# Editing a helical minibinder against a Streptomyces regulatory protein

The starting design is a 72-residue minibinder that lays three helices against a regulatory protein from Streptomyces. All structures and binding outcomes described here come from computational prediction, and none has been measured.

Target sequence: MGVRTRHATADLRMRRCAAEFVRRVSARSRLPLDYSVDSLGVVDFIVDEMRGEGREPADAGRVLFELGAYTGEVLVRRVGAVWVEFDPEQRELFGRPVGVRTPDGRLWNPLGKVVRRFETGGRESVRALYREARGLPRPSPPRRPGPVRGR

Starting binder sequence: SDSIADKYGLDKEDRKSVQKLREDLEEDAKEGLFDPNDPEMQKFLESFAKFLKERREMSGGSSAPEIKDLLQ

A model of the two together, with the target as the first chain:
């Protein structure tokens, strides 16, 4: 492995990806992407908006990756996680090439979480991912308000 | 009634977006992620409401640009 480790390269690449995304969005809007925990609610909002606009094959994929990179950077900054390249077994399990490892050694998949929310709706949440990564009790995902509980 | 939504004159759709984010952040506070009385949550919600207002103004006030156009 030359002068750099595979994980150090992943850290730089994903941090740069998130920073570029934030800079691009900030040039066009005041959307608050400040790497705060609260801003993970904005990530979920963006995904929900993209779902409501319909599928966009190529453009959705790029933005979903960038939202995953942003989400991972929040975990890096707030939980002390580090980016890691997944090995072949982990890639099979997570379906993504990179994720984050928290100080307790657990692996997390922010890229996959964002894509799953885009594909399946509001039961997948990057806020819940953050809570789990911190080691707090897992909240139930928000349910849609008001449906009758019929069969 | 949402005083932040009123302050920025948000339309019906954008009020729902602020309420959704507020409910999410309040759930996090209830679960112990941070102090529910922390003024930083209100400041964040205000920044989000301001974004929603500005998005409507970009489109001339009749419809908002789609989020994908802001993310290009």
């Amino acid at each position: 492995m030359g002068v750099r480790t595979r994980h150090a390269t992943a850290d730089l690449r994903m941090r740069r990806c998130a920073a570029e995304f934030v800079r691009r969005v900030s040039a066009r809007s005041r959307l608050p992407l400040d790497y705060s925990v609260d801003s993970l609610g904005v990530v979920d909002f963006i995904v929900d908006e993209m779902r409501g606009e319909g599928r966009e094959p190529a453009d959705a994929g790029r933005v979903l990756f960038e939202l995953g990179a942003y989400t991972g950077e929040v975990l890096v900054r707030r939980v002390g996680a580090v980016w890691v390249e997944f090995d072949p077994e982990q890639r099979e399990l997570f379906g993504r090439p990179v994720g984050v490892r928290t100080p307790d050694g657990r692996l997390w998949n922010p890229l996959g979480k964002v894509v799953r929310r885009f594909e399946t709706g509001g039961r997948e949440s990057v806020r819940a991912l953050y809570r789990e990564a911190r080691g707090l009790p897992r909240p139930s995902p928000p349910r849609r308000p008001g449906p009758v509980r019929g069969r | 009634s949402d005083s932040i939504a009123d302050k920025y004159g948000l339309d019906k759709e954008d009020r729902k977006s602020v309420q959704k984010l507020r409910e999410d952040l309040e759930e996090d506070a209830k679960e112990g992620l941070f102090d529910p009385n922390d003024p930083e949550m209100q400041k964040f919600l205000e920044s989000f409401a301001k974004f929603l207002k500005e998005r409507r103004e970009m489109s001339g006030g009749s419809s908002a640009p789609e989020i994908k156009d802001l993310l290009q």

On the binder's helix 2, D24, E27 and D28 form salt bridges with the target's R127 and R131. Helix 3 sets F44, F48 and F51 against a surface that includes target P32, V42 and F45. On helix 4, I67 rests near target M50, and L71 meets target F21, V25 and V63.

Each candidate carries edits to the binder and is compared with the baseline, the best design up to that point.

## D28->E and L33->V

Together, D28->E and L33->V are predicted to destabilize the complex. D28 pairs with both target arginines, R127 and R131, whereas the longer glutamate keeps only R127. In the following loop, L33 lies against target Y130 and R131 and has a backbone hydrogen bond to R134, but valine makes no lasting contact. Either loss could be responsible, and the starting design remains the baseline.

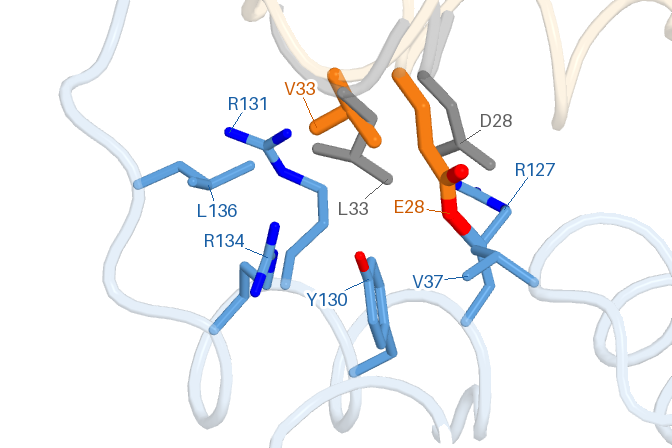
D28->E and L33->V beside target R127, Y130, R131 and R134, with old side chains gray, new ones orange and target residues blue. Throughout, dashed lines are the polar contacts of just the one model drawn; the discussion ignores those that don't recur across predictions.

## F34->K

The loop edit F34->K leaves predicted stability about where it was. Phenylalanine only grazes target D38, while lysine makes a backbone hydrogen bond to target R62. The binder also adopts a different pose, so the new bond cannot be read as a simple local gain. The edit is not kept.

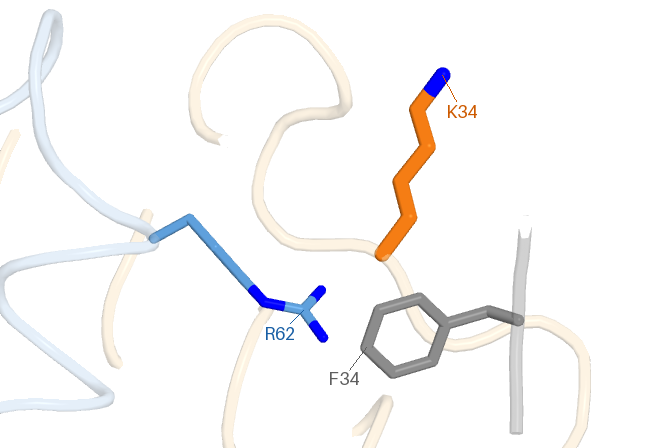
F34->K near target R62, with the old binder laid onto the new pose.

## K20->I

With K20->I on helix 2, no appreciable change in stability is predicted. Lysine sits near the like charge of target R117, and isoleucine removes that pairing without finding a steady partner. The repulsion may be too weak to matter, as is common for flexible, exposed side chains. K20 stays.

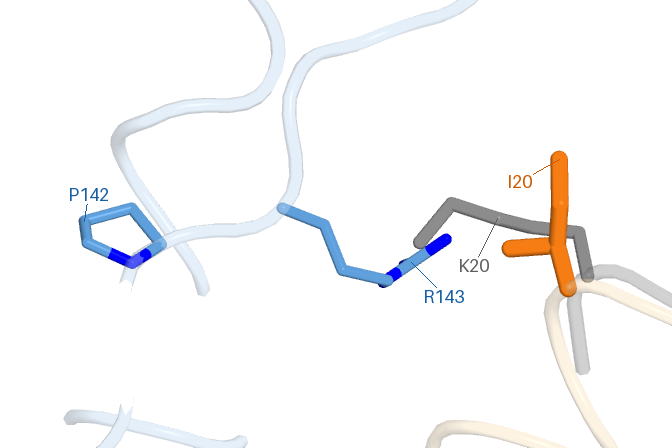
F-side view aside, K20->I is shown with target P142 and R143.

## F44->L

F44->L is predicted to destabilize the complex severely. The phenylalanine on helix 3 contacts target P32, D38, S39 and V42, and with leucine the binder has no reliable placement at all. Leucine is also hydrophobic, so the likely missing ingredient is the reach and flat face of a ring. The baseline keeps F44.

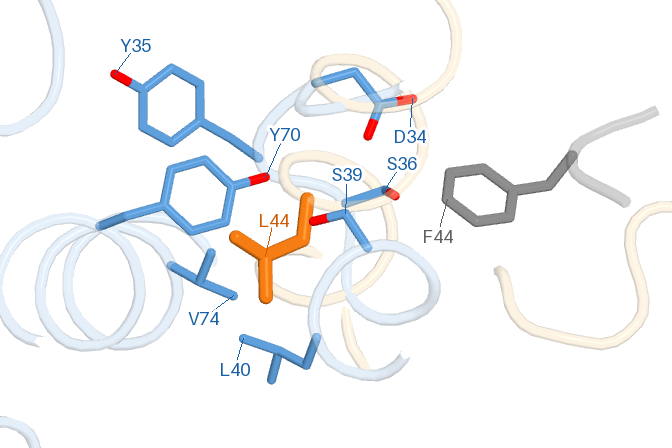
F44->L, with the variant laid onto the earlier design's pose, near target D34, Y35, S36 and S39.

## F48->M and I67->H

A large destabilization is predicted when F48->M is combined with I67->H. In the baseline, F48 covers target P32, V42 and F45, while I67 lies against target E49, M50 and E53. The candidate cannot be positioned with confidence, so its contacts are unknown. Trading a ring for a flexible chain could hurt, as could making an aliphatic contact polar. Both edits are dropped.

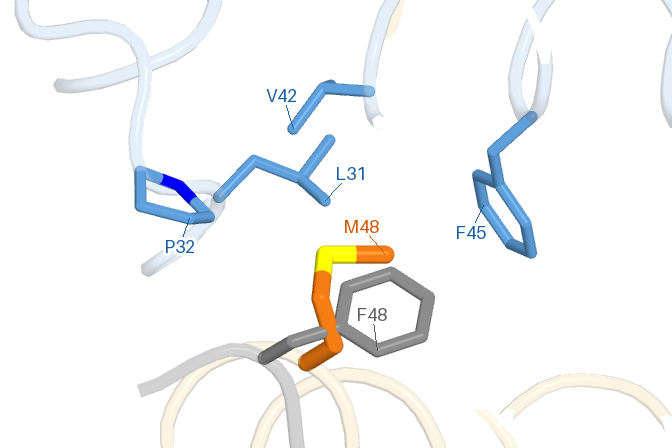
F48->M with target L31, P32, V42 and F45.

## K50->L and L71->A

The pair K50->L and L71->A is predicted to destabilize the complex. L50 reaches target R30, where lysine has no steady contact. Alanine at 71 retains target F21 and the backbone hydrogen bond to R24, but loses V25 and V63. Underfilling this hydrophobic pocket is the plausible cost, although the edits are not tested separately. Neither is carried forward.

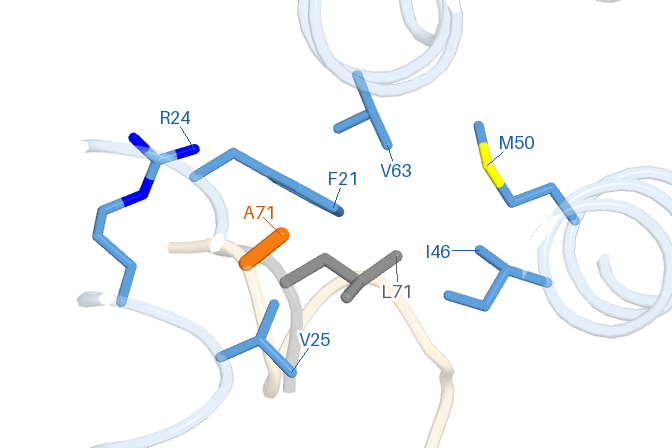
L71->A among target F21, R24, V25 and V63.

## E31->I and E54->D

E31->I with E54->D is predicted to make little difference to stability. Isoleucine still leans on target R131 but gives up the backbone hydrogen bond, and the binder's E27 gains a salt bridge to that arginine. At 54, packing against target R30 gives way to a salt bridge with it. These exchanges may roughly cancel, and the baseline is unchanged.

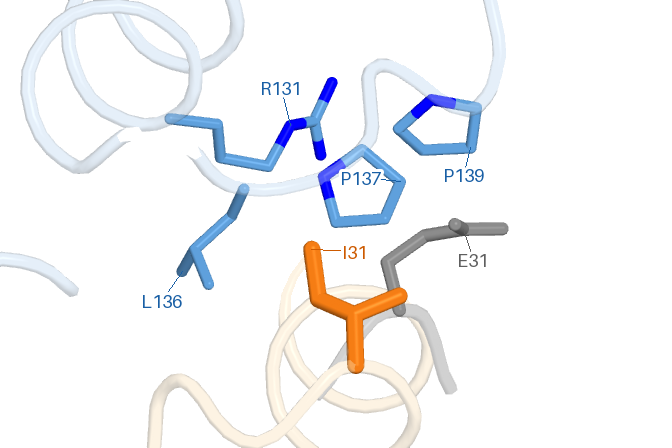
E31->I near target R131, L136, P137 and P139.

## M41->Q and F51->M

Making M41->Q and F51->M together is predicted to destabilize the complex strongly. Glutamine, like methionine, hardly reaches target D38. M51 keeps the contacts with target R30, L31 and F45 but loses S29, and the binder's S47 and L71 slip from target P32 and V63, respectively. The lost ring is a reasonable suspect, though these modest shifts do not fully explain so large an effect. The candidate is set aside.

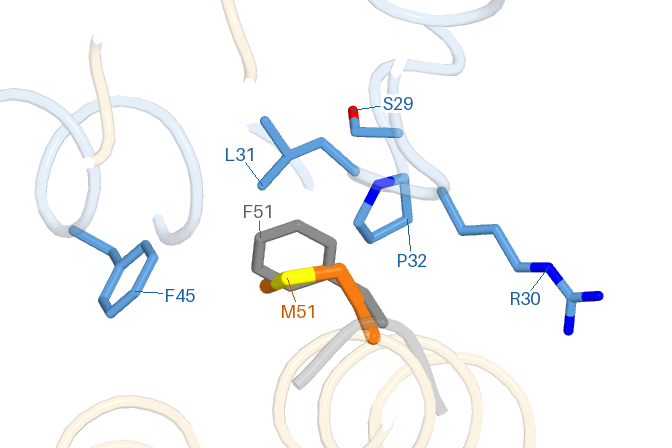
F51->M against target S29, R30, L31, P32 and F45.

## L70->F

L70->F is predicted to neither stabilize nor destabilize the complex appreciably. Leucine on helix 4 skims target V25 and R28, while phenylalanine settles against S29. The neighboring L71 gains target I46 and M50 but loses V25, and helix 3 sheds some packing. The extra bulk seems to redistribute contact, and L70 is retained.

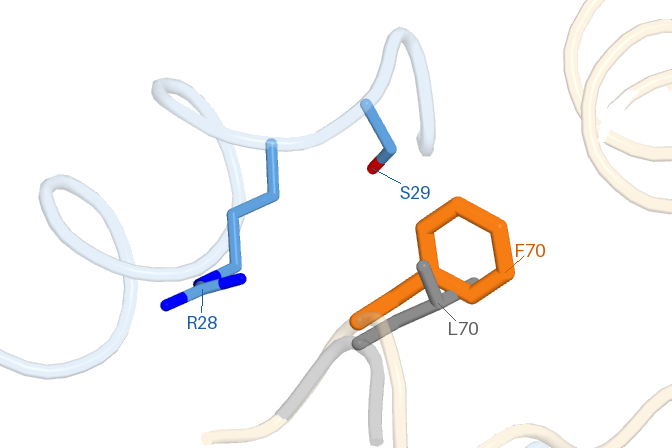
L70->F beside target R28 and S29.

## F44->Y

F44->Y is predicted to stabilize the complex. Tyrosine preserves the packing on target P32, D38, S39 and V42 and adds a hydrogen bond to the backbone of P32. Set beside the leucine result, this suggests a site that needs a ring and also offers a polar partner at its edge, well suited to a hydroxyl. This candidate becomes the baseline.

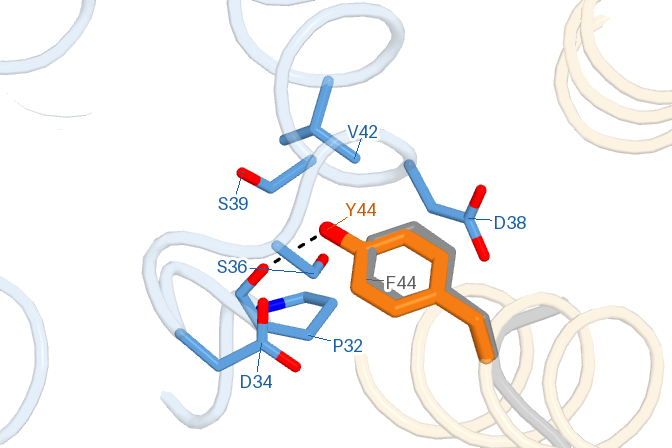
F44->Y with target P32, D38, S39 and V42.

## E31->D and M41->H

Added to Y44, the edits E31->D and M41->H are predicted to stabilize the complex further. In this baseline E31 both packs against target R131 and forms a salt bridge with it, and aspartate keeps the salt bridge. Histidine turns methionine's glancing contact with target D38 into packing and a hydrogen bond. A donor facing a carboxylate is an appealing explanation, but the credit belongs to the pair, and both enter the baseline.

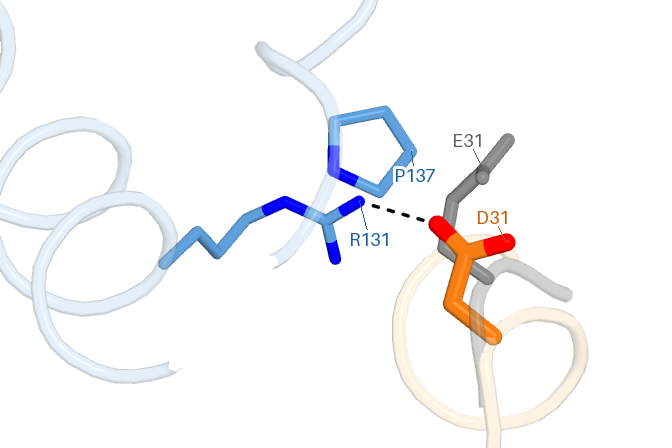
E31->D near target R131 and P137.

## D24->W and L70->D

For D24->W with L70->D, the prediction is a less stable complex. Tryptophan packs on target G41 and R127 and keeps the backbone hydrogen bond, but it cannot replace aspartate's salt bridge to R127. D70 remains as marginal as leucine, only brushing target V25, R28 and S29. The lost charge pair may outweigh the added surface, though D70 could also contribute. Neither edit is adopted.

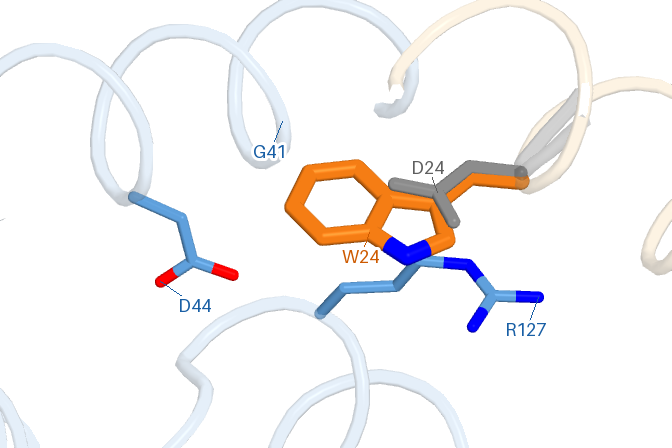
D24->W with target G41, D44 and R127.

## D69->N and L70->Y

Predicted stability holds roughly steady with D69->N and L70->Y. Residue 69 has only a slight contact with target R28 in either form. Tyrosine packs on target R28 and S29, while the binder's L71 exchanges target V25 for M50. As with phenylalanine, a ring at 70 adds local contact without an evident net benefit, so the baseline stands.

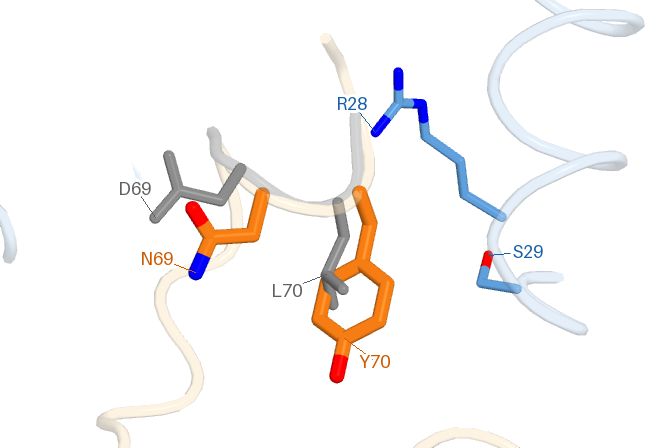
L70->Y and D69->N beside target R28 and S29.

## E66->P and K68->F

The combination of E66->P and K68->F is predicted to stabilize the complex. Proline, just before helix 4, keeps the packing on target E53 and removes a negative charge next to it. K68 touches only the target's R55, whereas phenylalanine also reaches M50, D59 and V63 and makes a backbone hydrogen bond to E53. The binder's own R55 gains a salt bridge to target E53. Charge relief, loop stiffening and packing could each help, and both edits join the baseline.

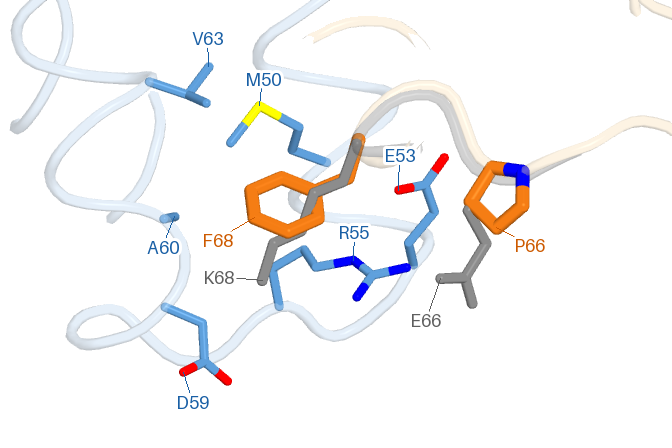
K68->F and E66->P with target M50, E53, R55, D59 and V63.

## P66->D and F68->W

P66->D with F68->W is predicted to leave the complex about as stable as before. Aspartate restores a like charge beside target E53 but also forms a salt bridge with the target's R55. Tryptophan adds target A60 to the contacts made by phenylalanine, while the binder's R55 loses its bridge to E53. Gains and losses may offset each other, and P66 and F68 remain.

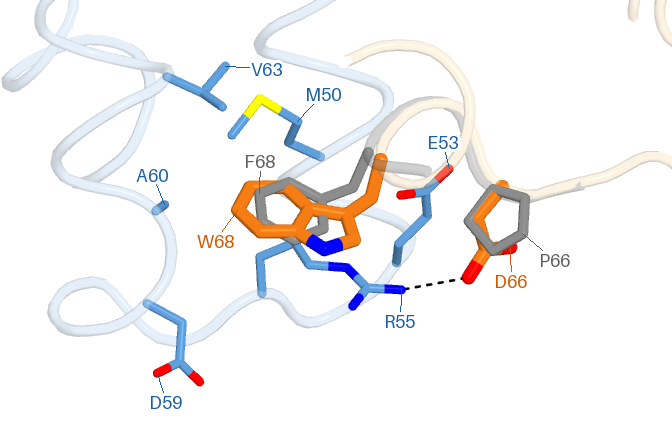
F68->W and P66->D with target M50, E53, R55, D59, A60 and V63.

## F48->M

On its own, F48->M is predicted to destabilize the complex. The ring in this baseline packs on target V42 and F45. Methionine keeps F45 but leaves V42 for L31 and P32, and the binder's S17 and L21 lose their contacts with target F45 and G41. A rigid ring probably seats the helices better. The loss is milder than with I67->H present, although the baselines differ. F48 is kept.

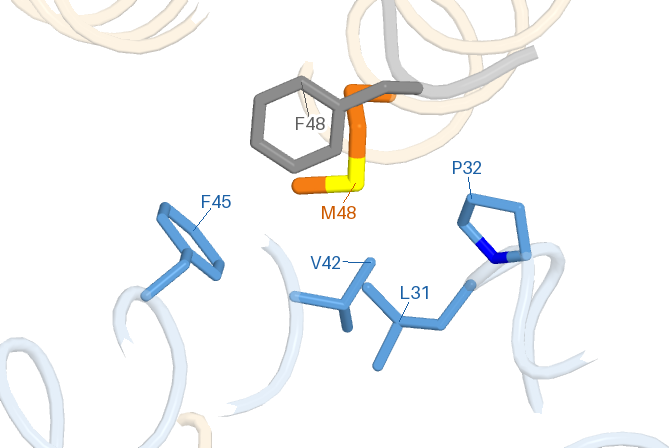
F48->M near target L31, P32, V42 and F45.

## F68->Y

F68->Y has essentially no predicted effect on stability. Tyrosine repeats the packing on target M50, R55, D59 and V63 and adds a hydrogen bond to the backbone of D59. The same substitution helps at 44, but here the new bond may merely repay the cost of taking the hydroxyl out of water. The baseline retains phenylalanine.

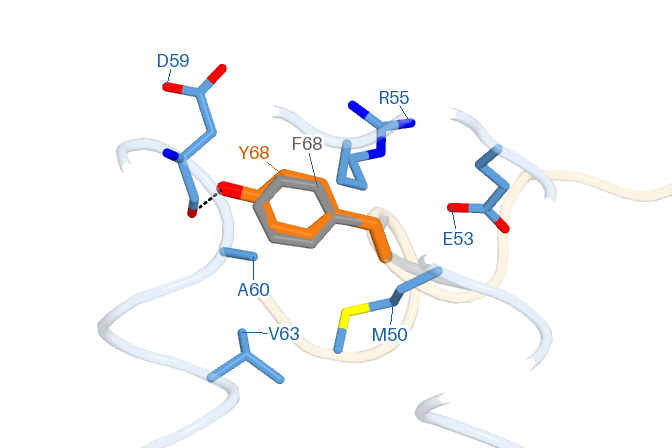
F68->Y with target M50, R55, D59 and V63.

## F68->V

After F68->V, the complex is predicted to be about as stable as the baseline. Valine touches only the target's R55, giving up M50, D59, V63 and the backbone hydrogen bond to E53. The contacts do not explain this tolerance. It does suggest that the earlier gain owes less to the ring than to P66 or to removing a lysine beside the target's arginine. F68 stays in place.

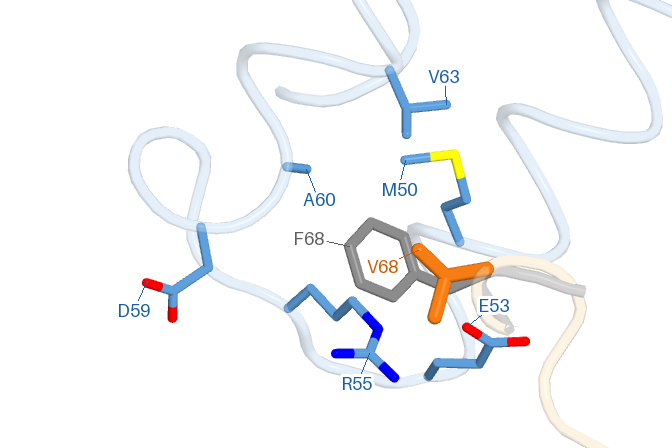
F68->V with target M50, R55, D59 and V63.

## The resulting design

The best design carries E31->D, M41->H, F44->Y, E66->P and K68->F. It is predicted to form a far more stable complex than the starting design, with a confidently modelled interface.

Final binder sequence: SDSIADKYGLDKEDRKSVQKLREDLEEDAKDGLFDPNDPEHQKYLESFAKFLKERREMSGGSSAPPIFDLLQ

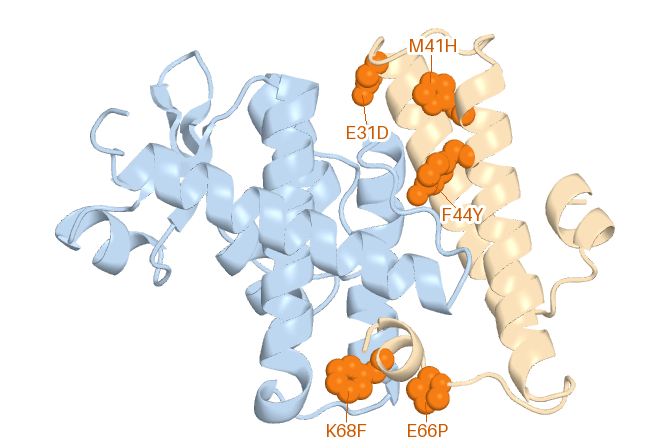
The whole final complex, with the target pale blue, the binder pale orange and side chains that differ from the start as orange spheres.

## What this target wants from a binder

The predictions favor aromatic side chains along helix 3. The clearest evidence is at binder position 44, where tyrosine covers the surface around target P32 and V42 and bonds to the backbone. Phenylalanine is favored over methionine at 48, against target V42 and F45, and probably at 51, against target S29 to L31. Leucine at 44 is the substitution most clearly to avoid.

Facing target R127 and R131, the predictions favor an acidic helix 2, with D24, E27, D28 and D31 followed by L33 on target Y130. Histidine at 41 suits target D38. On helix 4, I67 and L71 supply hydrophobic packing near target M50 and in the F21, V25 and V63 pocket. Where these positions were edited, the edits came in pairs, so the individual preferences are less certain. Even so, the results argue against removing the charge at 24, lengthening 28, shrinking 33 or 71, or making 67 polar.

Near target E53 and R55, the predictions favor proline at 66 together with an uncharged residue at 68, where valine does about as well as a ring. Extra bulk at 68 or 70 brings no clear predicted gain, despite the contacts it adds.